Q: The target is an Xcc1710-like domain-containing protein from unclassified Gammaproteobacteria: MELVKEKTDVNIINAWENRRILVNEKWYTSNFIISKEKIIPNWSCATIEEICIENLSLMADQNPEIILIGTGKDQILINPEIARFFNQKKIGIEIMNTPSACRTYNLLAHELRKVVAGIII

The starting binder is a nanobody: EVQLQESGGGLVQAGGSLRLSCAASGRTSSIKMMGWFRQAPGKEREFVAEIDLSLGITYYADSVKGRFTISRDNAKNTVYLQMNSLKPEDTAVYYCAALVLGRGIQEYWGQGTQVTVSS

The predicted pose of the binder on its target:
Amino acid sequence: MELVKEKTDVNIINAWENRRILVNEKWYTSNFIISKEKIIPNWSCATIEEICIENLSLMADQNPEIILIGTGKDQILINPEIARFFNQKKIGIEIMNTPSACRTYNLLAHELRKVVAGIII
Amino acid sequence: EVQLQESGGGLVQAGGSLRLSCAASGRTSSIKMMGWFRQAPGKEREFVAEIDLSLGITYYADSVKGRFTISRDNAKNTVYLQMNSLKPEDTAVYYCAALVLGRGIQEYWGQGTQVTVSS
Repeated sequence: MELVKEKTDVNIINAWENRRILVNEKWYTSNFIISKEKIIPNWSCATIEEICIENLSLMADQNPEIILIGTGKDQILINPEIARFFNQKKIGIEIMNTPSACRTYNLLAHELRKVVAGIII
Repeated sequence: EVQLQESGGGLVQAGGSLRLSCAASGRTSSIKMMGWFRQAPGKEREFVAEIDLSLGITYYADSVKGRFTISRDNAKNTVYLQMNSLKPEDTAVYYCAALVLGRGIQEYWGQGTQVTVSS
């Protein structure tokens, strides 16, 4: 019987500071998208007000169970139409400030849940 | 459902210590993370500390690092916040929170316990 290692080589957010976030020994200073398998730097969503179905499609195309949005330091509500659109695709959207999104992303990635997070620094 | 009960709050002189406890009951096997938030009068609730119950990974707000320690006793479904070197600025109602993963994310909150640090 071959033993399967439980640890996976997944992207984990190691630190977050004002204006920069550490992932896998690299500091990110611009908005980005993160999942267990890949990081998309320079996410085109520059502000929370620019969140729309198009800007979220990079995350939704990965077929996640959950999309997390870290909104920077402020807590902001997403347009309900956008949430309904993705809920119909069985994708949950969760909005929180960026430090909370970092902690929640790490939890979900560890729990082997299919999560994609869009992070506004 | 999950119910959270805080205890251990009170009045303490600056420089003193307190230990807060949060006991979880109900469907506790579904809780994945527990932590502490606090709210001073006239201020927004702010993050203090969290612990991942499976891996024991801990997180702290910068304002409490080095002074506060979060820990867990999974057999008792309880987390603790050891608060040392208390300052008047730590005065707040301290809330326990638990995070449950189902289809989405569900948060549960306790009723809060008052911590007052006198100068």

Where do they meet?

A: Every structure and binding outcome here is computed by a prediction model, not measured. The site centres on a helical stretch of the target bearing Arg103, Leu107, Leu108, His110 and Glu111, flanked by Trp16, Ile66 and Glu94 on strands and Arg113 in a loop. The nanobody engages it with all three CDR loops and framework Phe47. Numbering is sequential along each chain, with no antibody scheme.

Q: Binder Tyr59, in CDR2, rests against target Trp16 and Arg103. Does Y59D bring stronger predicted binding than the starting design, our reference?

A: No, predicted binding weakens sharply, and no reliable complex emerges. Aspartate could complement the arginine's charge, but probably cannot replace the broad surface of the ring.

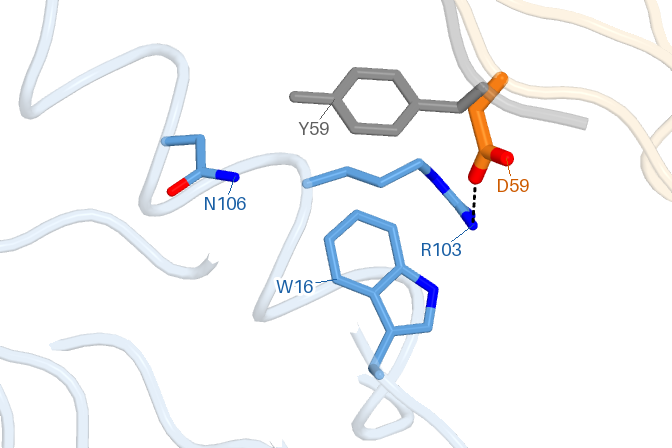
Y59D beside target Trp16, Arg103 and Asn106, with the old side chain gray, the new one orange and target residues blue. The close-ups each come from a single predicted structure, whose polar contacts are dashed; the description keeps to bonds found in a majority of the models.

Q: In the binder, CDR2's Asp52 grazes target Leu107 and His110, and CDR3's Gly102 makes a backbone hydrogen bond to target Arg113. Is D52M+Y59N+G102Y likely to harm binding?

A: Yes, it is predicted to be very harmful, leaving the binder's placement uncertain. Losing Tyr59 again may suffice, though the three effects cannot be separated.

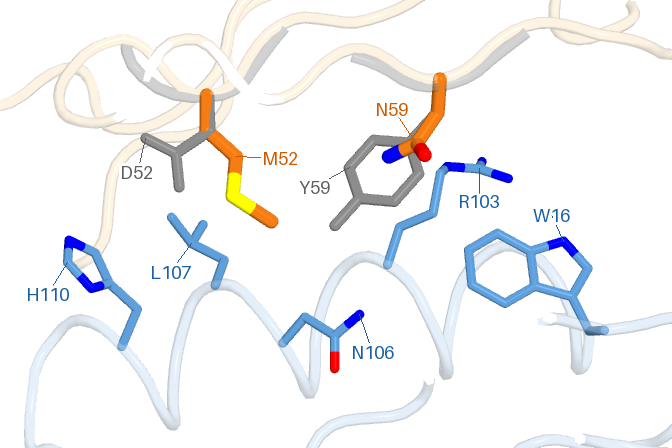
Y59N and D52M, overlaid on the reference pose, near target Trp16, Arg103, Leu107 and His110.

Q: Binder Met33, in CDR1, contacts target Leu107. In CDR3, Arg103 has a backbone hydrogen bond to target Arg113 and lies near the similarly charged target Lys90, while Gly104 brushes target Ile66. Does M33E+R103P+G104K improve modelled binding?

A: No, modelled binding declines steeply, with no dependable pose. Proline and the loss of glycine both restrict the backbone, which might distort CDR3.

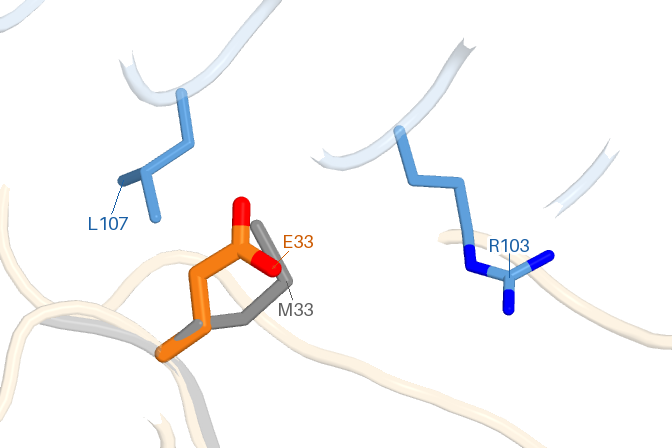
M33E, overlaid on the reference pose, near target Arg103 and Leu107.

Q: L55Y+R103H+I105F replaces that same binder arginine, along with CDR2's Leu55, which touches target His110, and CDR3's Ile105, which touches target Glu94. Does it lose or gain predicted affinity?

A: It loses a great deal of predicted affinity, and the interface is undefined. One of the new rings may fit poorly, but which is unclear.

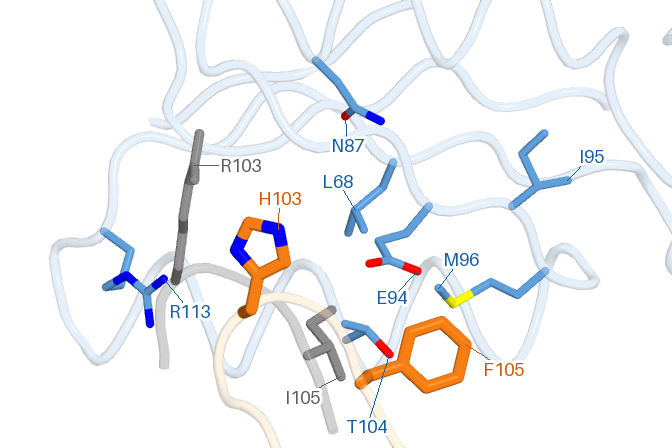
I105F and R103H with target Leu68, Glu94, Met96 and Arg113.

Q: True or false: Y59M+G104R+I105M, changing the binder residues beside target Trp16, Ile66 and Glu94 respectively, would boost computed affinity.

A: False; computed affinity drops far, with no convincing docked arrangement. Methionine is hydrophobic, but may reproduce neither tyrosine's flat face nor isoleucine's branched shape.

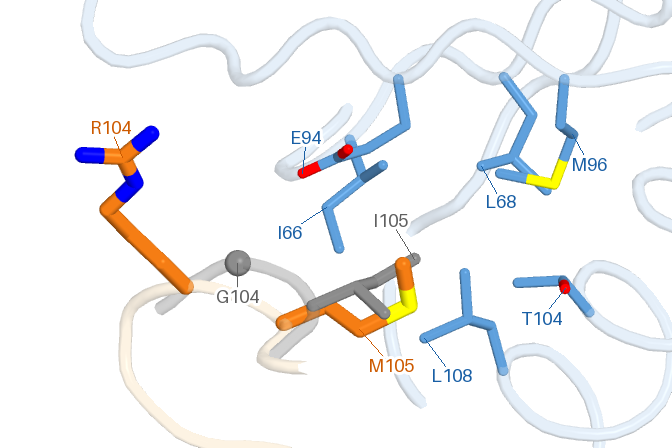
I105M and G104R, overlaid on the reference pose, near target Ile66, Leu68 and Glu94.

Q: Is I105T alone, at the contact with target Glu94, a predicted gain or loss?

A: Seemingly a large loss: the prediction no longer places the binder reliably. Threonine keeps the branching but is smaller and polar, suggesting that this position needs nonpolar bulk.

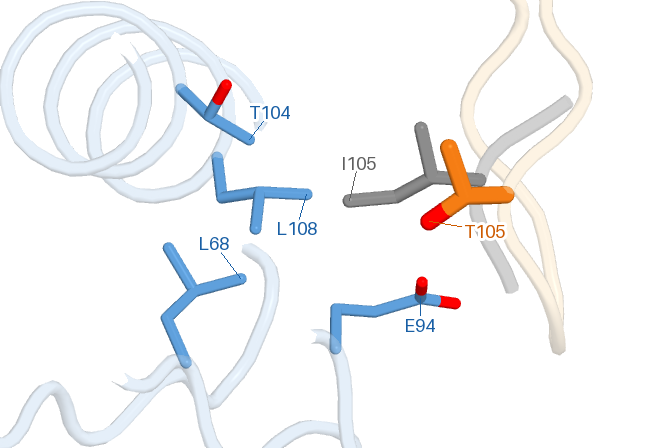
I105T, overlaid on the reference pose, near target Leu68, Glu94, Thr104 and Leu108.

Q: Binder Gly104 only skims target Ile66. Does G104M give stronger predicted binding than the reference?

A: No, predicted binding weakens. Met104 makes only faint contact with target Glu94, while binder Leu99 loses its packing against target Leu107 and binder Arg103 its backbone bond to target Arg113. Glycine probably permits a loop shape that supports those contacts.

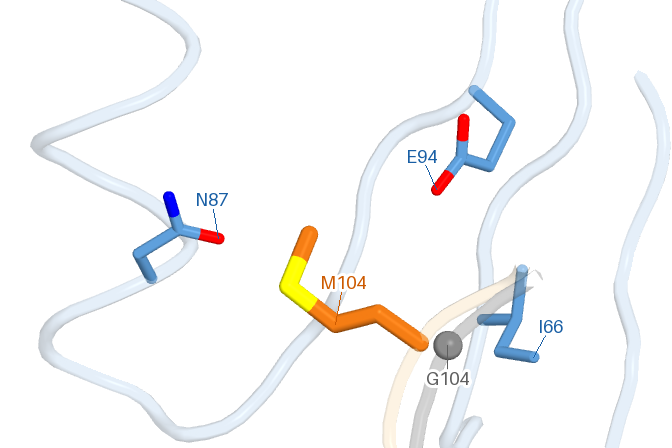
G104M with target Ile66, Asn87 and Glu94.

Q: Binder Glu50, in CDR2, forms a salt bridge with target Arg103. Is E50A likely to be harmful?

A: Yes, severe harm is predicted, and no trustworthy pose remains. Alanine cannot pair with the arginine, so the salt bridge looks like an anchor.

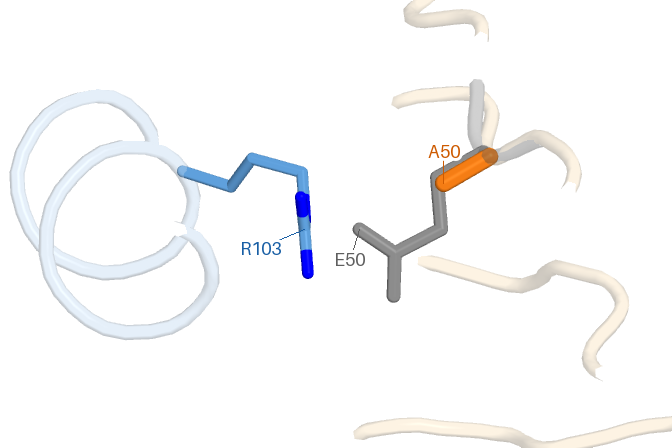
E50A with target Arg103.

Q: Binder Met33 and Asp52 both border target Leu107, while CDR1's Met34 has no consistent target contact. Does M33L+M34R+D52N improve modelled binding?

A: No, modelled binding declines greatly, with no clear interface to interpret. Position 34 usually points into a nanobody's core, where arginine could disturb the fold, though that is conjecture.

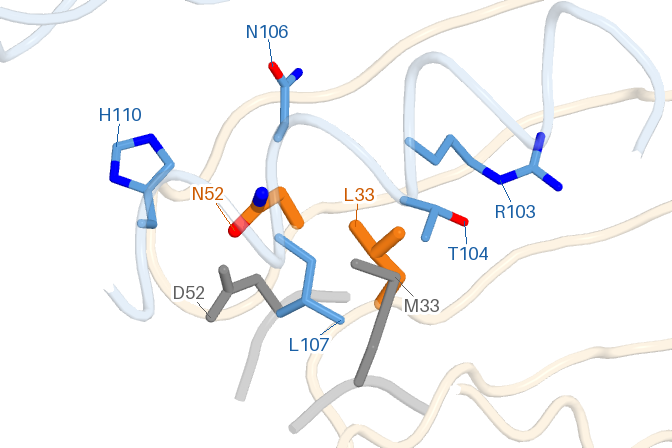
M33L and D52N with target Arg103, Asn106, Leu107 and His110.

Q: Binder Lys32, in CDR1, lies against target Leu107 and forms a salt bridge with target Glu111. K32Y+E50D+L55G also alters the partners of target Arg103 and His110. Does predicted affinity fall or rise?

A: Predicted affinity falls a long way, and the placement becomes unreliable. Removing one salt bridge, shortening the acid in another and deleting a packing side chain could each contribute.

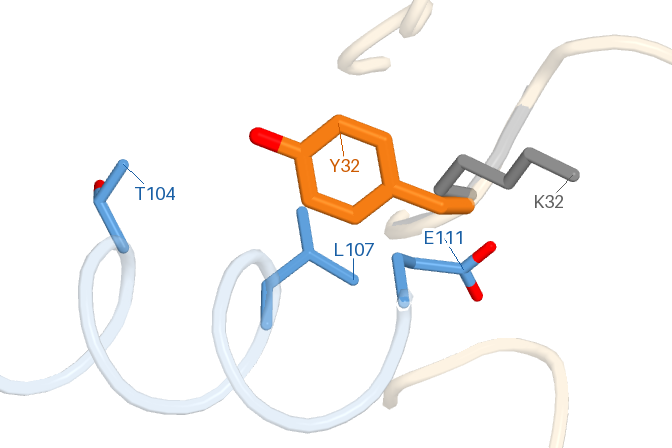
K32Y, overlaid on the reference pose, near target Thr104, Leu107 and Glu111.

Q: True or false: Y59I, replacing the ring against target Trp16 and Arg103, would raise computed affinity.

A: False; computed affinity goes down sharply, without a credible complex. Hydrophobicity alone appears insufficient here.

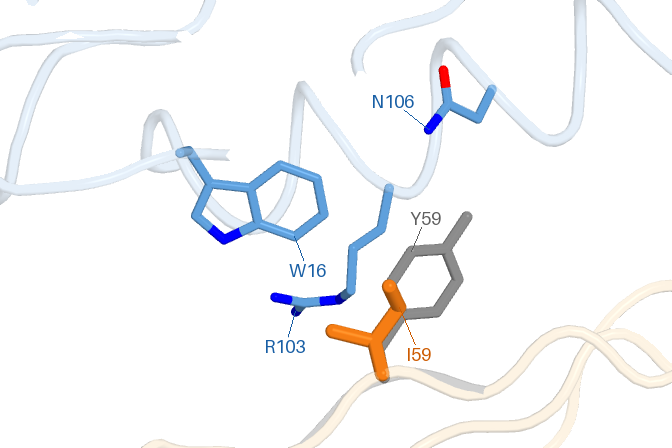
Y59I, overlaid on the reference pose, near target Trp16, Arg103 and Asn106.

Q: Binder Leu101, in CDR3, nestles among target Leu107, Leu108 and Glu111, whereas CDR2's Ser54 has no lasting contact. Is S54K+L101G+R103N, which also changes the residue bonded to target Arg113, a gain or a loss?

A: Seemingly a heavy loss in predicted binding, with the pose left in doubt. Stripping away Leu101's side chain is a plausible cause, but is not isolated.

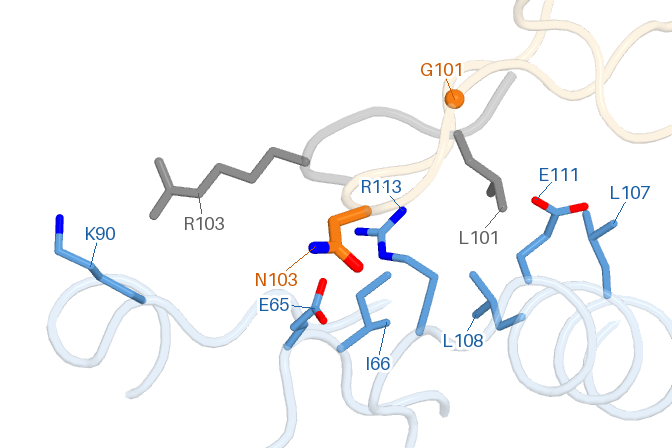
L101G and R103N, overlaid on the reference pose, near target Lys90, Leu107, Leu108, Glu111 and Arg113.

Q: D52E+Y59N+I105V lengthens the acid near target His110, replaces the ring on target Trp16 and trims the side chain on target Glu94. Does stronger predicted binding result?

A: No, predicted binding is much weaker, and no contacts can be assigned confidently. Binder positions 59 and 105 are each sensitive alone, so either could be responsible.

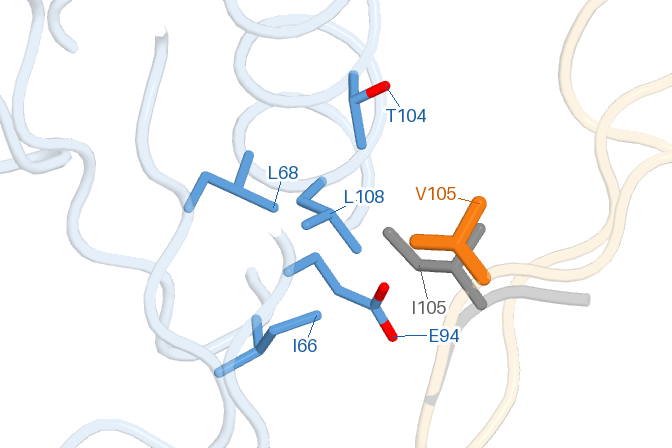
I105V with target Ile66, Leu68, Glu94 and Leu108.

Q: Y59T keeps a hydroxyl on the residue facing target Trp16 and Arg103. Is it likely to harm binding?

A: Yes, the predicted harm is large, and the binder finds no definite seat. A hydroxyl on so short a side chain apparently cannot stand in for tyrosine's reach and ring.

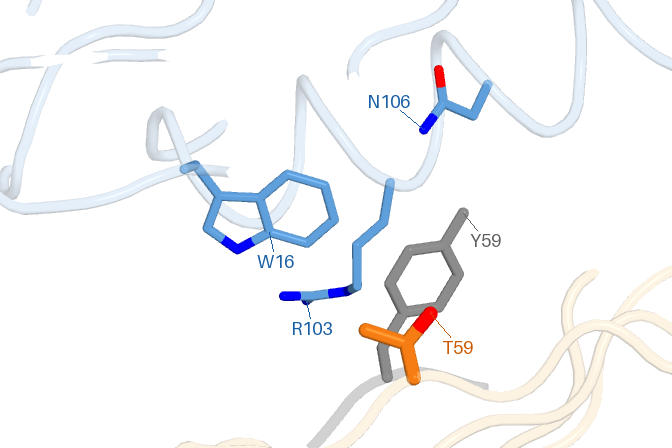
Y59T with target Trp16, Arg103 and Asn106.

Q: Binder Leu99, in CDR3, sits against target Leu107. Does L99I improve modelled binding?

A: Yes, modelled binding improves, and this design becomes the reference. Ile99 touches target Leu107 only lightly, so the contacts do not explain the gain. Branching nearer the backbone might steady the loop.

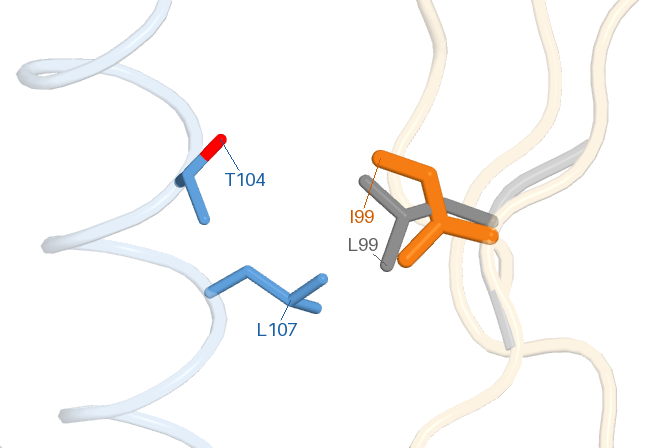
L99I with target Thr104 and Leu107.

Q: With L99I carried forward, binder Ser54 grazes target Glu111, Leu55 meets target His110, and binder Arg103 keeps its backbone bond to target Arg113. Does S54D+L55F+R103E lose or gain predicted affinity?

A: It gains predicted affinity, and all three substitutions enter the reference. Phe55 lies against target His110, now joined by binder Ile57. That packing may outweigh two apparent costs: Asp54 is near the negative target Glu111, and Glu103 scarcely reaches target Arg113. No single substitution can be credited.

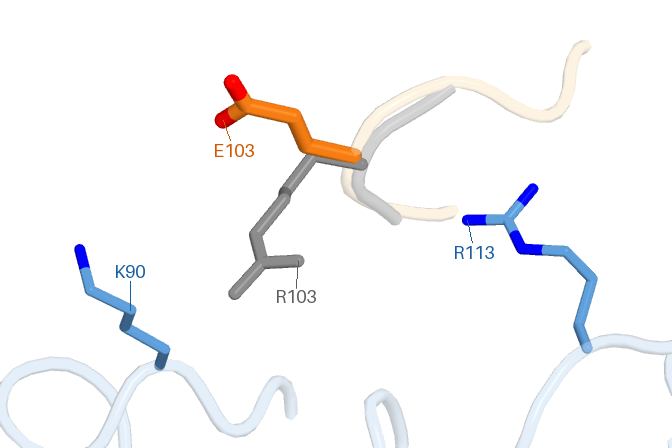
R103E with target Lys90 and Arg113.

Q: In this reference, binder Met33 contacts target Leu107, Asp52 sits near the like charge of target Glu111, and Ile105 touches target Ile66 and Glu94. True or false: M33D+D52F+I105L would boost computed affinity.

A: False; computed affinity plunges, with no reliable pose, so the reference stands. Leucine branches differently from isoleucine and may fit poorly, but this design alone cannot assign blame.

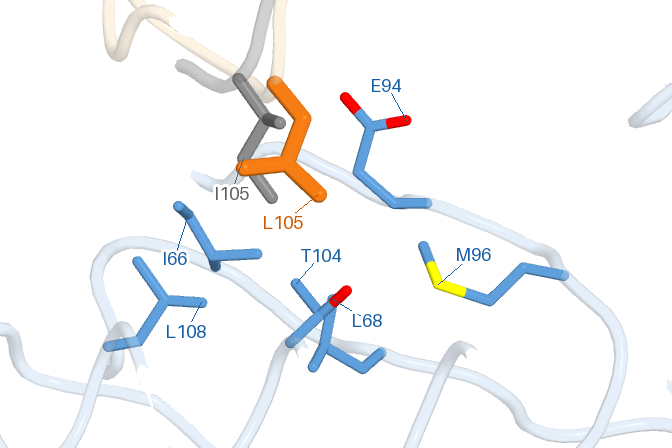
I105L, overlaid on the reference pose, near target Ile66, Leu68 and Glu94.

Q: Binder Glu107, in CDR3, has no persistent target contact. Is M33D+D52F+E107R, repeating the two substitutions near target Leu107 and Glu111, a gain or a loss?

A: Seemingly a gain in predicted binding, and it becomes the reference. Binder Arg107 forms a salt bridge with target Glu94, Phe52 spreads over target Asn106, Leu107 and His110, and Asp33 still contacts target Leu107. Binder Glu50 adds packing against target Arg103, and Phe55 against target Glu111, while Lys32 leaves target Leu107.

The new charge pair and the exchange of a repelled acid for a ring both plausibly help. Since M33D+D52F also appears in the preceding design, I105L is probably damaging, E107R strongly helpful, or both.

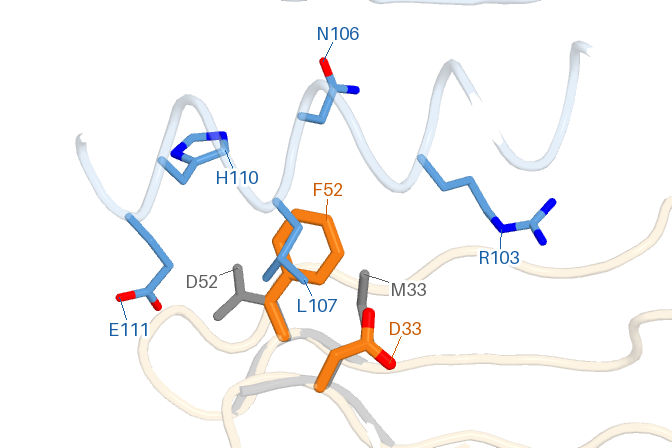
D52F and M33D with target Asn106, Leu107, His110 and Glu111.

Q: Binder Phe52 now covers that helical patch, Asp54 remains near target Glu111, and Tyr59 hydrogen-bonds to target Asn106 besides touching target Trp16 and Arg103. Does F52V+D54P+Y59L bring stronger predicted binding?

A: No, predicted binding weakens drastically, and the complex is poorly defined. Losing two rings, perhaps with strain from proline in CDR2, probably outweighs any relief of charge repulsion.

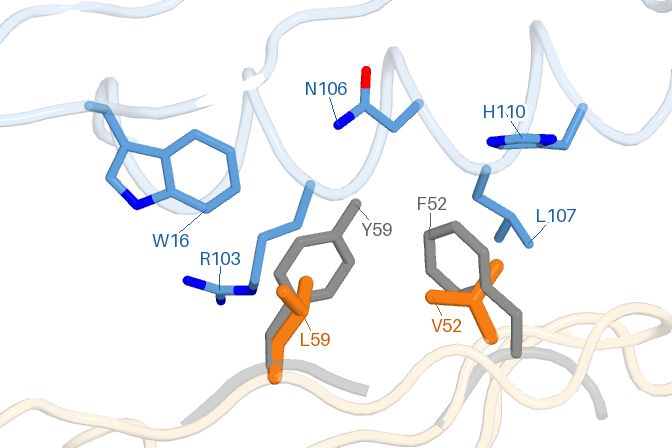
Y59L and F52V, overlaid on the reference pose, near target Trp16, Arg103, Asn106, Leu107 and His110.

Q: Which design is best overall?

A: The one carrying M33D+D52F+S54D+L55F+L99I+R103E+E107R, which has a confidently modelled interface and is predicted to bind far better than the start: EVQLQESGGGLVQAGGSLRLSCAASGRTSSIKDMGWFRQAPGKEREFVAEIFLDFGITYYADSVKGRFTISRDNAKNTVYLQMNSLKPEDTAVYYCAAIVLGEGIQRYWGQGTQVTVSS

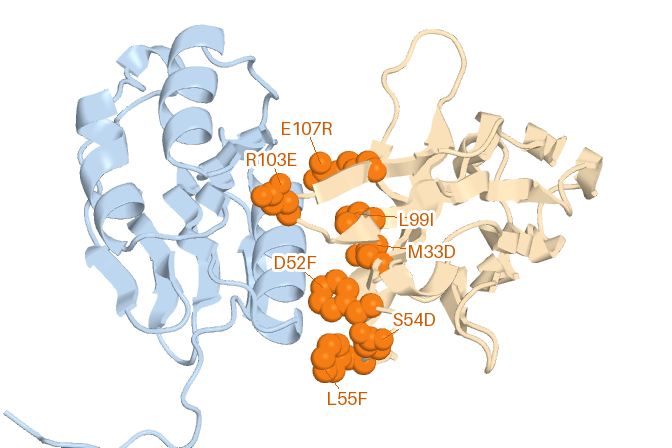
The whole final complex, with the target pale blue, the binder pale orange and side chains that differ from the start as orange spheres.

Q: What does this target want from a binder?

A: The predictions favor nonpolar and aromatic cover for the target's helix: binder Ile99 and Leu101 around target Leu107, and binder Phe52, Phe55 and Ile57 around target His110. They also favor opposite charges at either side, with binder Glu50 facing target Arg103 and binder Arg107 facing target Glu94. Support for the two phenylalanines and Arg107 comes only from combined substitutions.

They favor keeping binder Tyr59 against target Trp16, Arg103 and Asn106, and binder Ile105 against target Ile66 and Glu94. Every design replacing either fares far worse, although no other aromatic residue is tried at 59. In CDR3, Gly102 supplies a backbone bond to target Arg113, and Gly104 seems to preserve the loop's shape.

They argue against removing the ring at binder position 59 or the acid at 50, reshaping 105, and adding bulk at 104, where a residue that hardly meets the target can still matter to its neighbours' contacts.